The target is a bacterial ribosomal protein S18 acetylase RimI-like enzyme.

Target sequence: MALTIEGLSRHNLEDIGRVDGTFVVDAELVLSFEAGSFRQRTIPVDAYTKRYRDADLEELSEYLDTPDHAGFIAYLDDRVAGRLLVRENWNRFALIENIEVDAHCRRRGVGRALMKQAISWAAARRLPGVMLETQSNNVAACRLYESCGFVLGGFDRLLYTGEDPQTTETALFWYLQIGPDASA

Starting binder: DDFPVDSELLLWGWFVRFTDPDGNEVNIYKFIYRDPRDPRILHYRIEVYIYYPDGSERVYRKTYRFRV

Structure prediction before any mutation:
Amino acid sequence: MALTIEGLSRHNLEDIGRVDGTFVVDAELVLSFEAGSFRQRTIPVDAYTKRYRDADLEELSEYLDTPDHAGFIAYLDDRVAGRLLVRENWNRFALIENIEVDAHCRRRGVGRALMKQAISWAAARRLPGVMLETQSNNVAACRLYESCGFVLGGFDRLLYTGEDPQTTETALFWYLQIGPDASA
Amino acid sequence: DDFPVDSELLLWGWFVRFTDPDGNEVNIYKFIYRDPRDPRILHYRIEVYIYYPDGSERVYRKTYRFRV
Repeated sequence: MALTIEGLSRHNLEDIGRVDGTFVVDAELVLSFEAGSFRQRTIPVDAYTKRYRDADLEELSEYLDTPDHAGFIAYLDDRVAGRLLVRENWNRFALIENIEVDAHCRRRGVGRALMKQAISWAAARRLPGVMLETQSNNVAACRLYESCGFVLGGFDRLLYTGEDPQTTETALFWYLQIGPDASA
Repeated sequence: DDFPVDSELLLWGWFVRFTDPDGNEVNIYKFIYRDPRDPRILHYRIEVYIYYPDGSERVYRKTYRFRV
């Protein structure tokens, strides 16, 4: 089984749309403050499916043409397996705008490989670190981020309420700081 | 003075860990939570933990209350 990652280009642009990012939500990450720290626990929820919005062609053109943006496509045995969009954010962190693993390619190291690609990209640009926002109902992604050395730096229960006043999703802000020795 | 805050009360938080120039580990927590008995009261709580190389620690705590 061969896992490869390619930079986004006009030659492979159509492949970025061939990732089925649908995932099952069957648990929720909850926070509490206890004994001088924030604690994370998971609670089960009735299962449902979730899918993030796809970037359109205008958005993707920035990842082709702008030096502080980058896109990457993962392939597993020559099949499209995942995607990553990353850019330099206003605060100088590398911001992961999108990271998705195809529904049929999960648990084969694709997500971890894409995370490592984002970290390497940030290190090569001498950025201080990598950051991202996800939601409390994407527990698998949160576990992936932790396995890559990311730490939770904040949360916001109100962020999504403007679009959905009934939401129970909490915004979670994950950070990885890159030290001087992290450059490849 | 220091008591748990359960997930349903937490509204917003920011926290960071770093090593200061003297080699001390510093953990800073800032968060807003709803009062467990009166939902119109919000607490803004700040806790700073400093861990010294000799194994000792110092804790600074402050809470501000707001009625909404």

Every structure and effect described here is a computed prediction, and none has been measured in a laboratory.

The first variant combines L10→V and E47→K, and predicted affinity falls. In the template, binder loop residue L10 lies against target L31, S32, F38 and F155, while E47, in the binder's third strand, touches target F33. The variant has no reliable docked position. Valine may be too short for that largely hydrophobic patch, but the charge reversal at 47 could also be responsible.

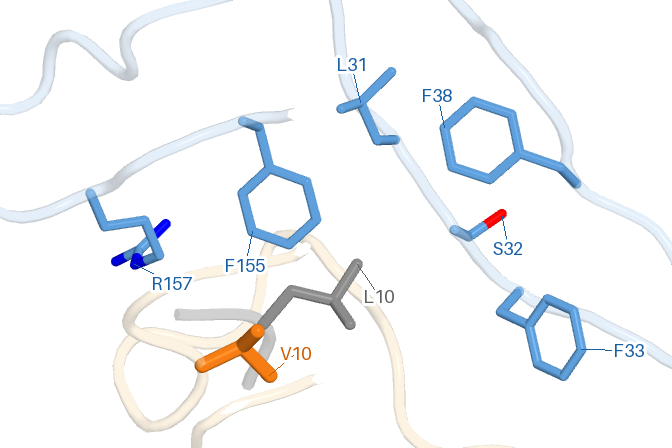
L10→V beside target L31, S32, F33, F38, F155 and R157, with the old side chain gray, the new one orange and target residues blue. The close-ups each come from a single predicted structure, whose polar contacts are dashed; some don't hold up in repeat predictions, and the text doesn't count them.

F15→N, in the binder's first strand, is predicted to be very harmful. The phenylalanine covers target F38 and the stretch from L152 to F155, and its backbone hydrogen-bonds to that of G153. With a small, polar asparagine there, no convincing complex forms, which suggests that this template relies on the ring's packing.

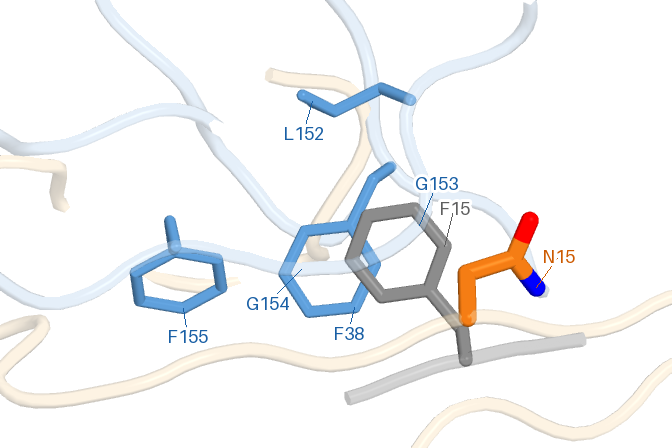
F15→N, laid onto the earlier design's pose, with target F38, L152, G153, G154 and F155.

Y49→H is predicted to be harmless, with no clear gain either. Both rings reach from the binder's third strand to G36 in a target loop, so the smaller histidine preserves the contact. The template keeps Y49.

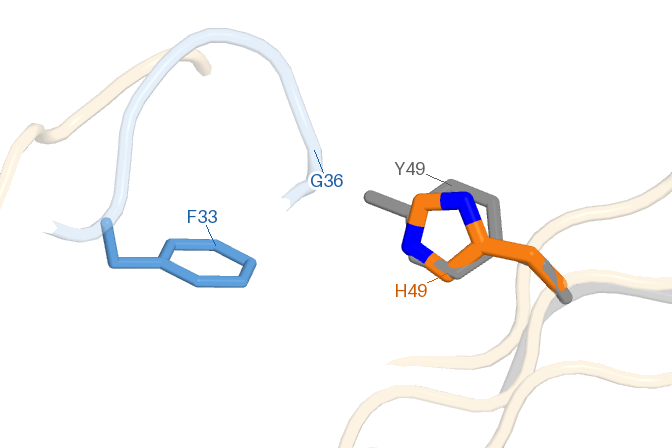
Y49→H with target F33 and G36.

With W12→F, predicted affinity falls sharply. This first-strand tryptophan rests against target D156, and the variant cannot be placed on the target with confidence. Phenylalanine is smaller and lacks the indole NH. Either difference could matter, although the modest original contact does not explain so large an effect.

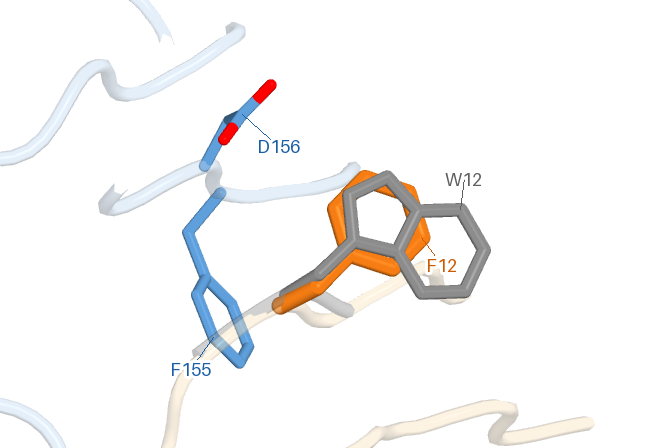
W12→F, laid onto the earlier design's pose, near target F155 and D156.

V5→E is predicted to diminish binding. The valine, in the binder's N-terminal loop, forms a backbone hydrogen bond with target F33, whereas glutamate holds no lasting contact. Binder F3 picks up target F33 and binder F31 picks up F155, but L10 loses target L31 and F38. The charged side chain probably shifts the loop, at a cost that extends beyond position 5.

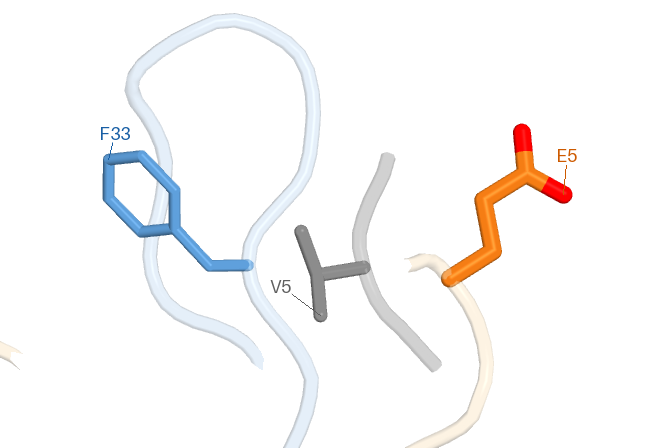
V5→E next to target F33.

S7→Y, in the same loop, is predicted to boost binding. Serine touches target V30 and makes backbone hydrogen bonds to L31 and R157. Tyrosine retains all of these and extends to target R41 and I43, while binder D6 gains a salt bridge with R41. The ring seems to cover surface that serine cannot reach. This variant becomes the template.

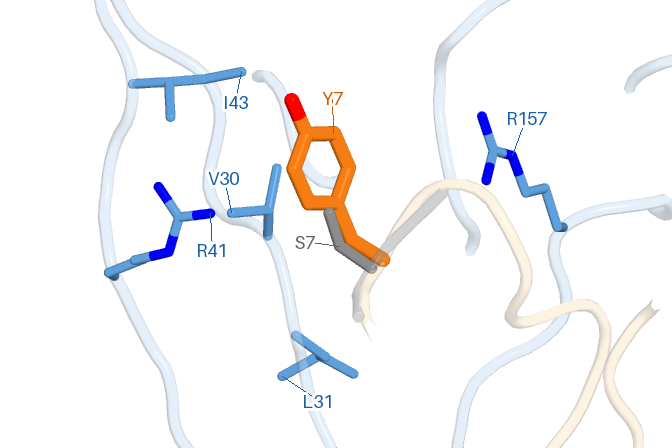
S7→Y with target V30, L31, R41, I43 and R157.

Y29→F leaves predicted affinity about level. The second-strand tyrosine sits against target F33, S37 and F38 and hydrogen-bonds to the backbone of G36. Phenylalanine gives up that bond but touches the same residues, so the ring appears to matter more than the hydroxyl. Y29 stays in the template.

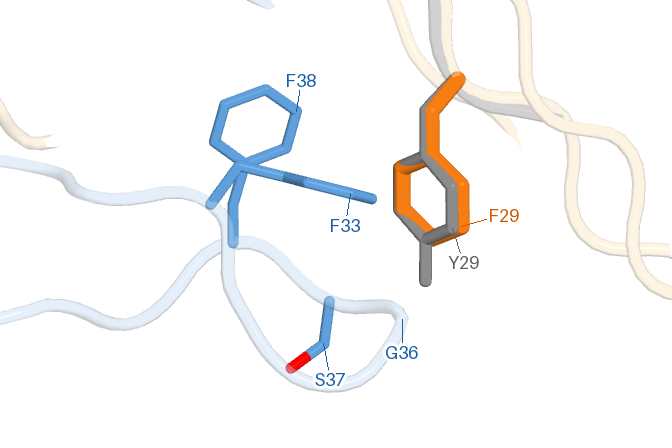
Y29→F with target F33, G36, S37 and F38.

The next variant pairs F15→N with R65→A, and predicted affinity rises. Binder N15 keeps the contact with target F38 and the backbone bond to G153, but gives up the ring's packing along L152 to F155. Position 65, in the fourth strand, has no stable contact with the target before or after. The D6 salt bridge and the backbone bond from Y7 to target L31 also disappear, so the contacts do not explain the gain.

F15→N alone was predicted to be very harmful before Y7 was present. Its effect may therefore depend on Y7, A65 or both, and neither new substitution can take the credit alone. Both enter the template.

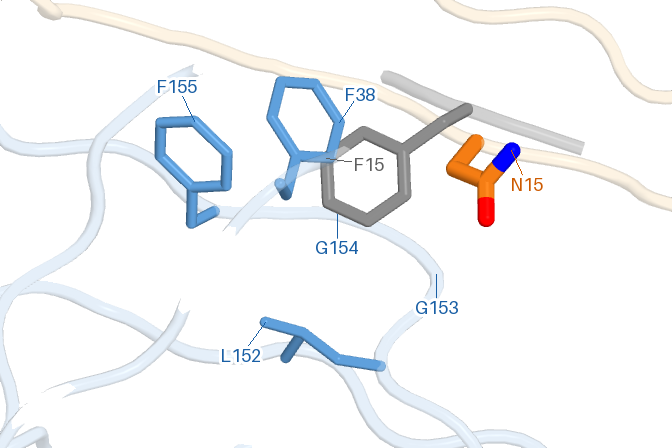
F15→N with target F38, L152, G153, G154 and F155.

Together, D6→E and G13→V are predicted to diminish binding severely. Binder D6 only grazes target S32, while G13, in the first strand, pairs its backbone with target F155. The variant finds no dependable binding arrangement. A branched side chain in place of glycine could crowd the strand pairing, though the longer acid at position 6 may contribute.

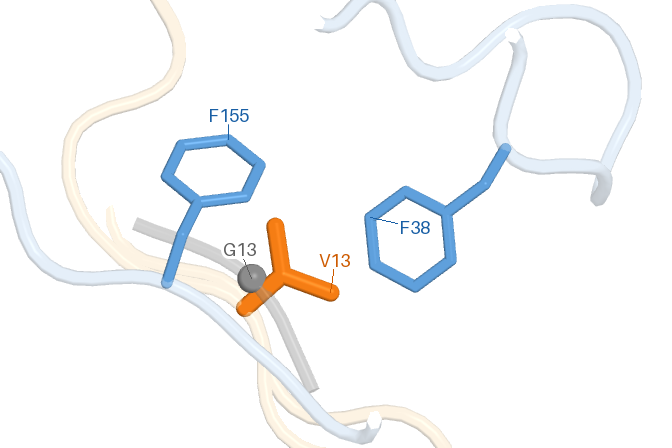
G13→V near target F38 and F155.

P4→Q is predicted to be helpful. Proline, in the binder's N-terminal loop, makes only glancing contact with target F33. Glutamine lies against target E34, and neighbouring binder F3 now settles onto F33. Removing proline's backbone constraint may let the loop follow the target strand more closely. Q4 is carried forward.

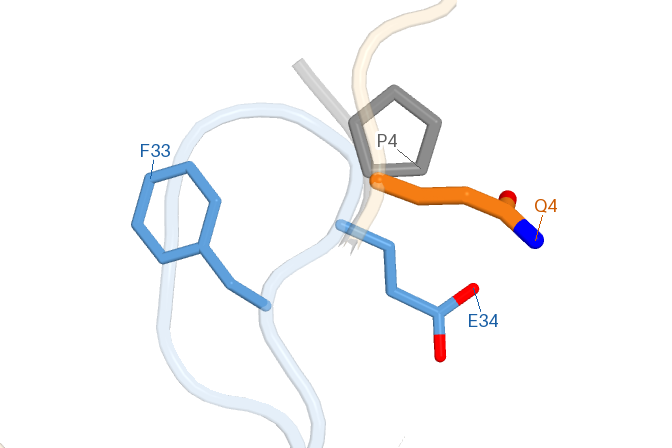
P4→Q with target F33 and E34.

Predicted affinity hardly moves with Y49→L. Leucine loses the tyrosine's contact with target G36 and makes no other that persists. Taken with the histidine variant, this suggests that binder position 49 contributes little. The template is unchanged.

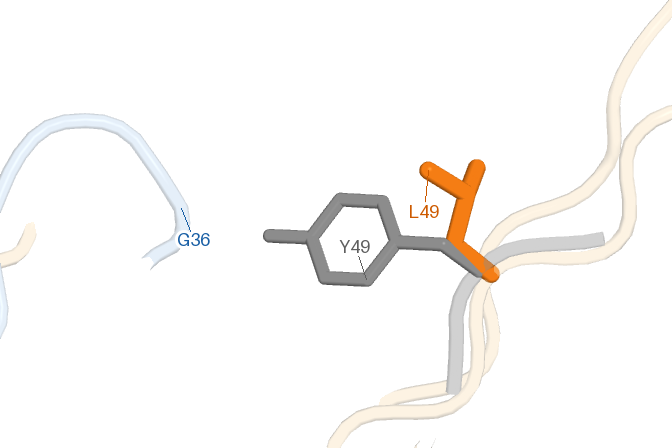
Y49→L near target G36.

L11→D is predicted to be strongly harmful. This first-strand leucine pairs with target R157 through the backbone, and with aspartate the binder has no well-defined place on the target. A nearby arginine is evidently no guarantee that an acid will fit. Aspartate is a poor strand former and may disrupt the pairing.

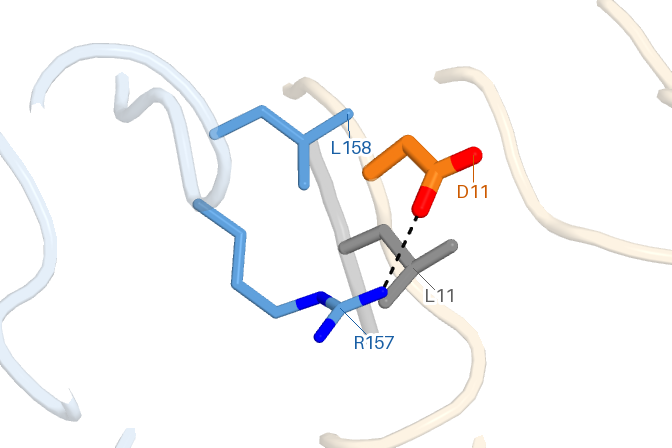
L11→D with target R157 and L158.

D6→F causes a steep fall in predicted affinity. The aspartate merely brushes target S32, yet the phenylalanine variant fails to dock convincingly. Direct contacts do not account for this. The short, polar side chain may help shape the binder's loop, which would also fit the earlier variant carrying D6→E.

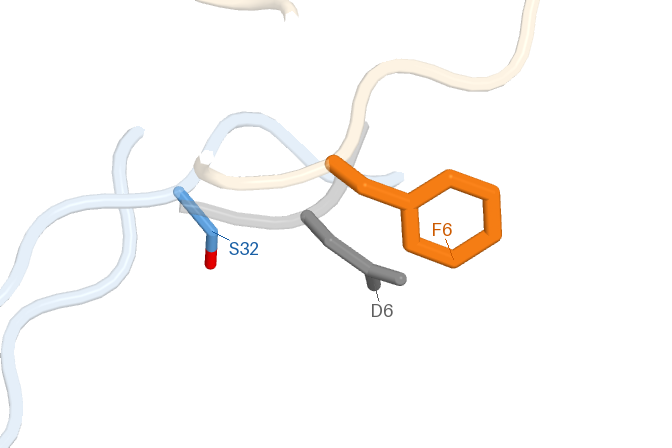
D6→F beside target S32.

A variant with L11→Y and E47→Q is predicted to diminish binding greatly. Binder Y11 keeps the backbone pairing with target R157 and adds contact with L158, while Q47 touches target F33 as glutamate does. Binder L10 gains a backbone bond to R157 but slips off target L31. That slip may be costly, but the contacts change little for so large a drop, and the two substitutions cannot be separated.

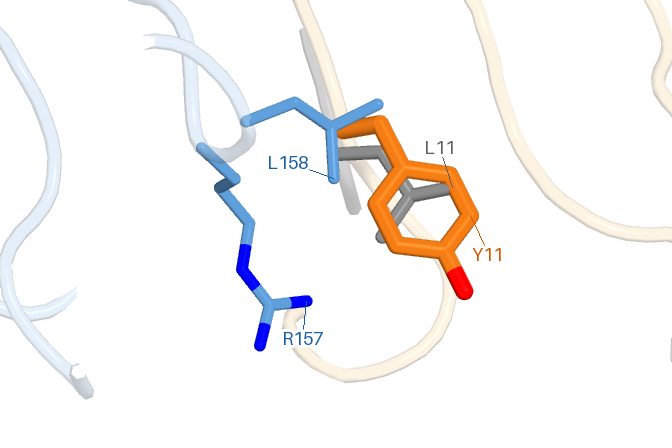
L11→Y with target R157 and L158.

Predicted affinity falls when Y7→S is combined with W14→F. Binder S7 still touches target V30 and bonds to R157, but no longer reaches I43. At first-strand position 14, either ring only skims target F38, G153 and G154. The earlier gain from S7→Y makes the lost tyrosine a likely cause, although W14→F is untested alone.

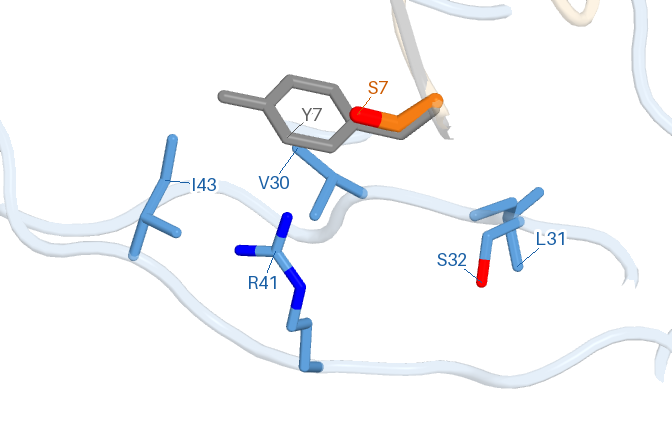
Y7→S with target V30, L31, S32, R41 and I43.

F31→Y, in the binder's second strand, is predicted to be harmful. Both rings lie against target F33 and F38, but in the variant binder F3 loses its hold on F33. The added hydroxyl may be poorly accommodated in this nonpolar cluster.

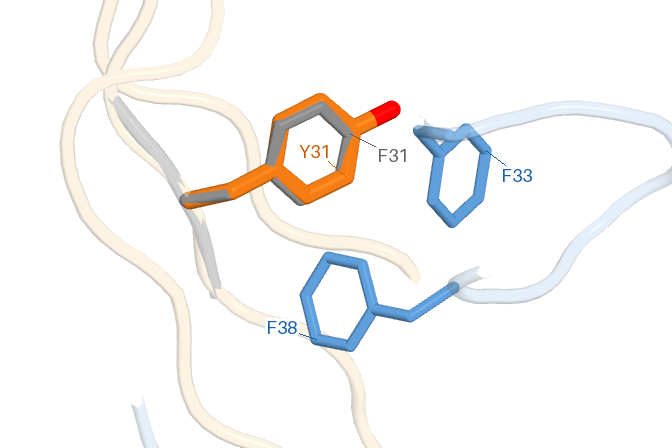
Binder F31→Y with target F33 and F38.

With L10→F, predicted affinity falls a long way. Phenylalanine keeps the leucine's contacts with target L31, S32, F38 and F155, and adds F33 and a backbone bond to R157. Binder Y7 also regains target R41. These additions do not explain the loss, and show that more contacts need not mean a better design. The rigid ring may fit the site less well than leucine.

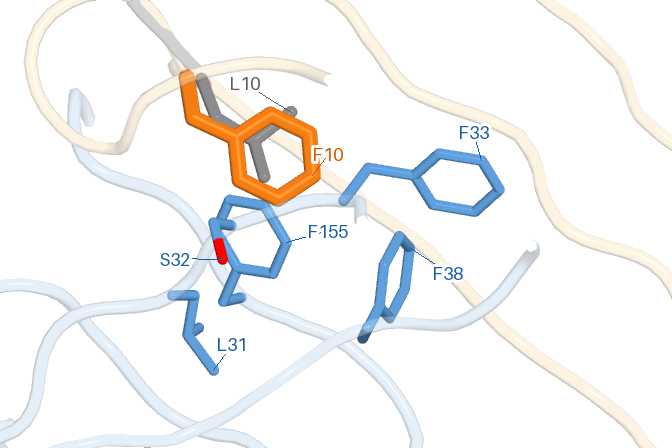
L10→F with target L31, S32, F33, F38 and F155.

The best design overall carries P4→Q, S7→Y, F15→N and R65→A. Its interface is modelled with confidence, and it is predicted to bind far better than the starting binder.

Final binder: DDFQVDYELLLWGWNVRFTDPDGNEVNIYKFIYRDPRDPRILHYRIEVYIYYPDGSERVYRKTYAFRV

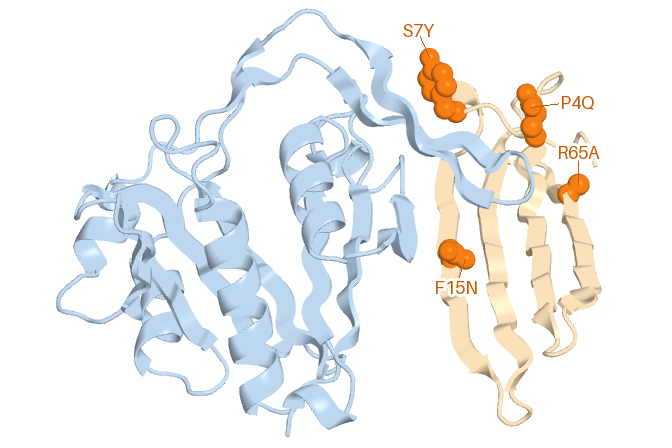
The final complex, with the target pale blue, the binder pale orange and the side chains that differ from the start as orange spheres.

The predictions favor a binder that pairs its backbone with the target and covers the hydrophobic surface around target F33, F38 and F155. Binder L11, G13 and N15 pair with target R157, F155 and G153 respectively, and V5 pairs with F33. Leucine is favored at 11 and valine at 5, and an acid is best avoided at either. Glycine is the safer choice at 13, though it was replaced only alongside another substitution.

Among the packing side chains, the predictions favor leucine at binder position 10, tryptophan at 12 against target D156, and phenylalanine without a hydroxyl at 31. Tyrosine at 7 usefully spans target V30 and I43, and glutamine at 4 reaches E34 while binder F3 rests on F33. Either phenylalanine or tyrosine serves at 29, and position 49 tolerates histidine or leucine.

Phenylalanine is disfavored at binder positions 6, 10 and 12, and D6 is worth keeping despite its slight contact. Both variants that replace E47 lose predicted affinity, but neither isolates its role. Asparagine at 15 is favored only in the company of Y7 and A65, and should not be assumed to transfer to another template.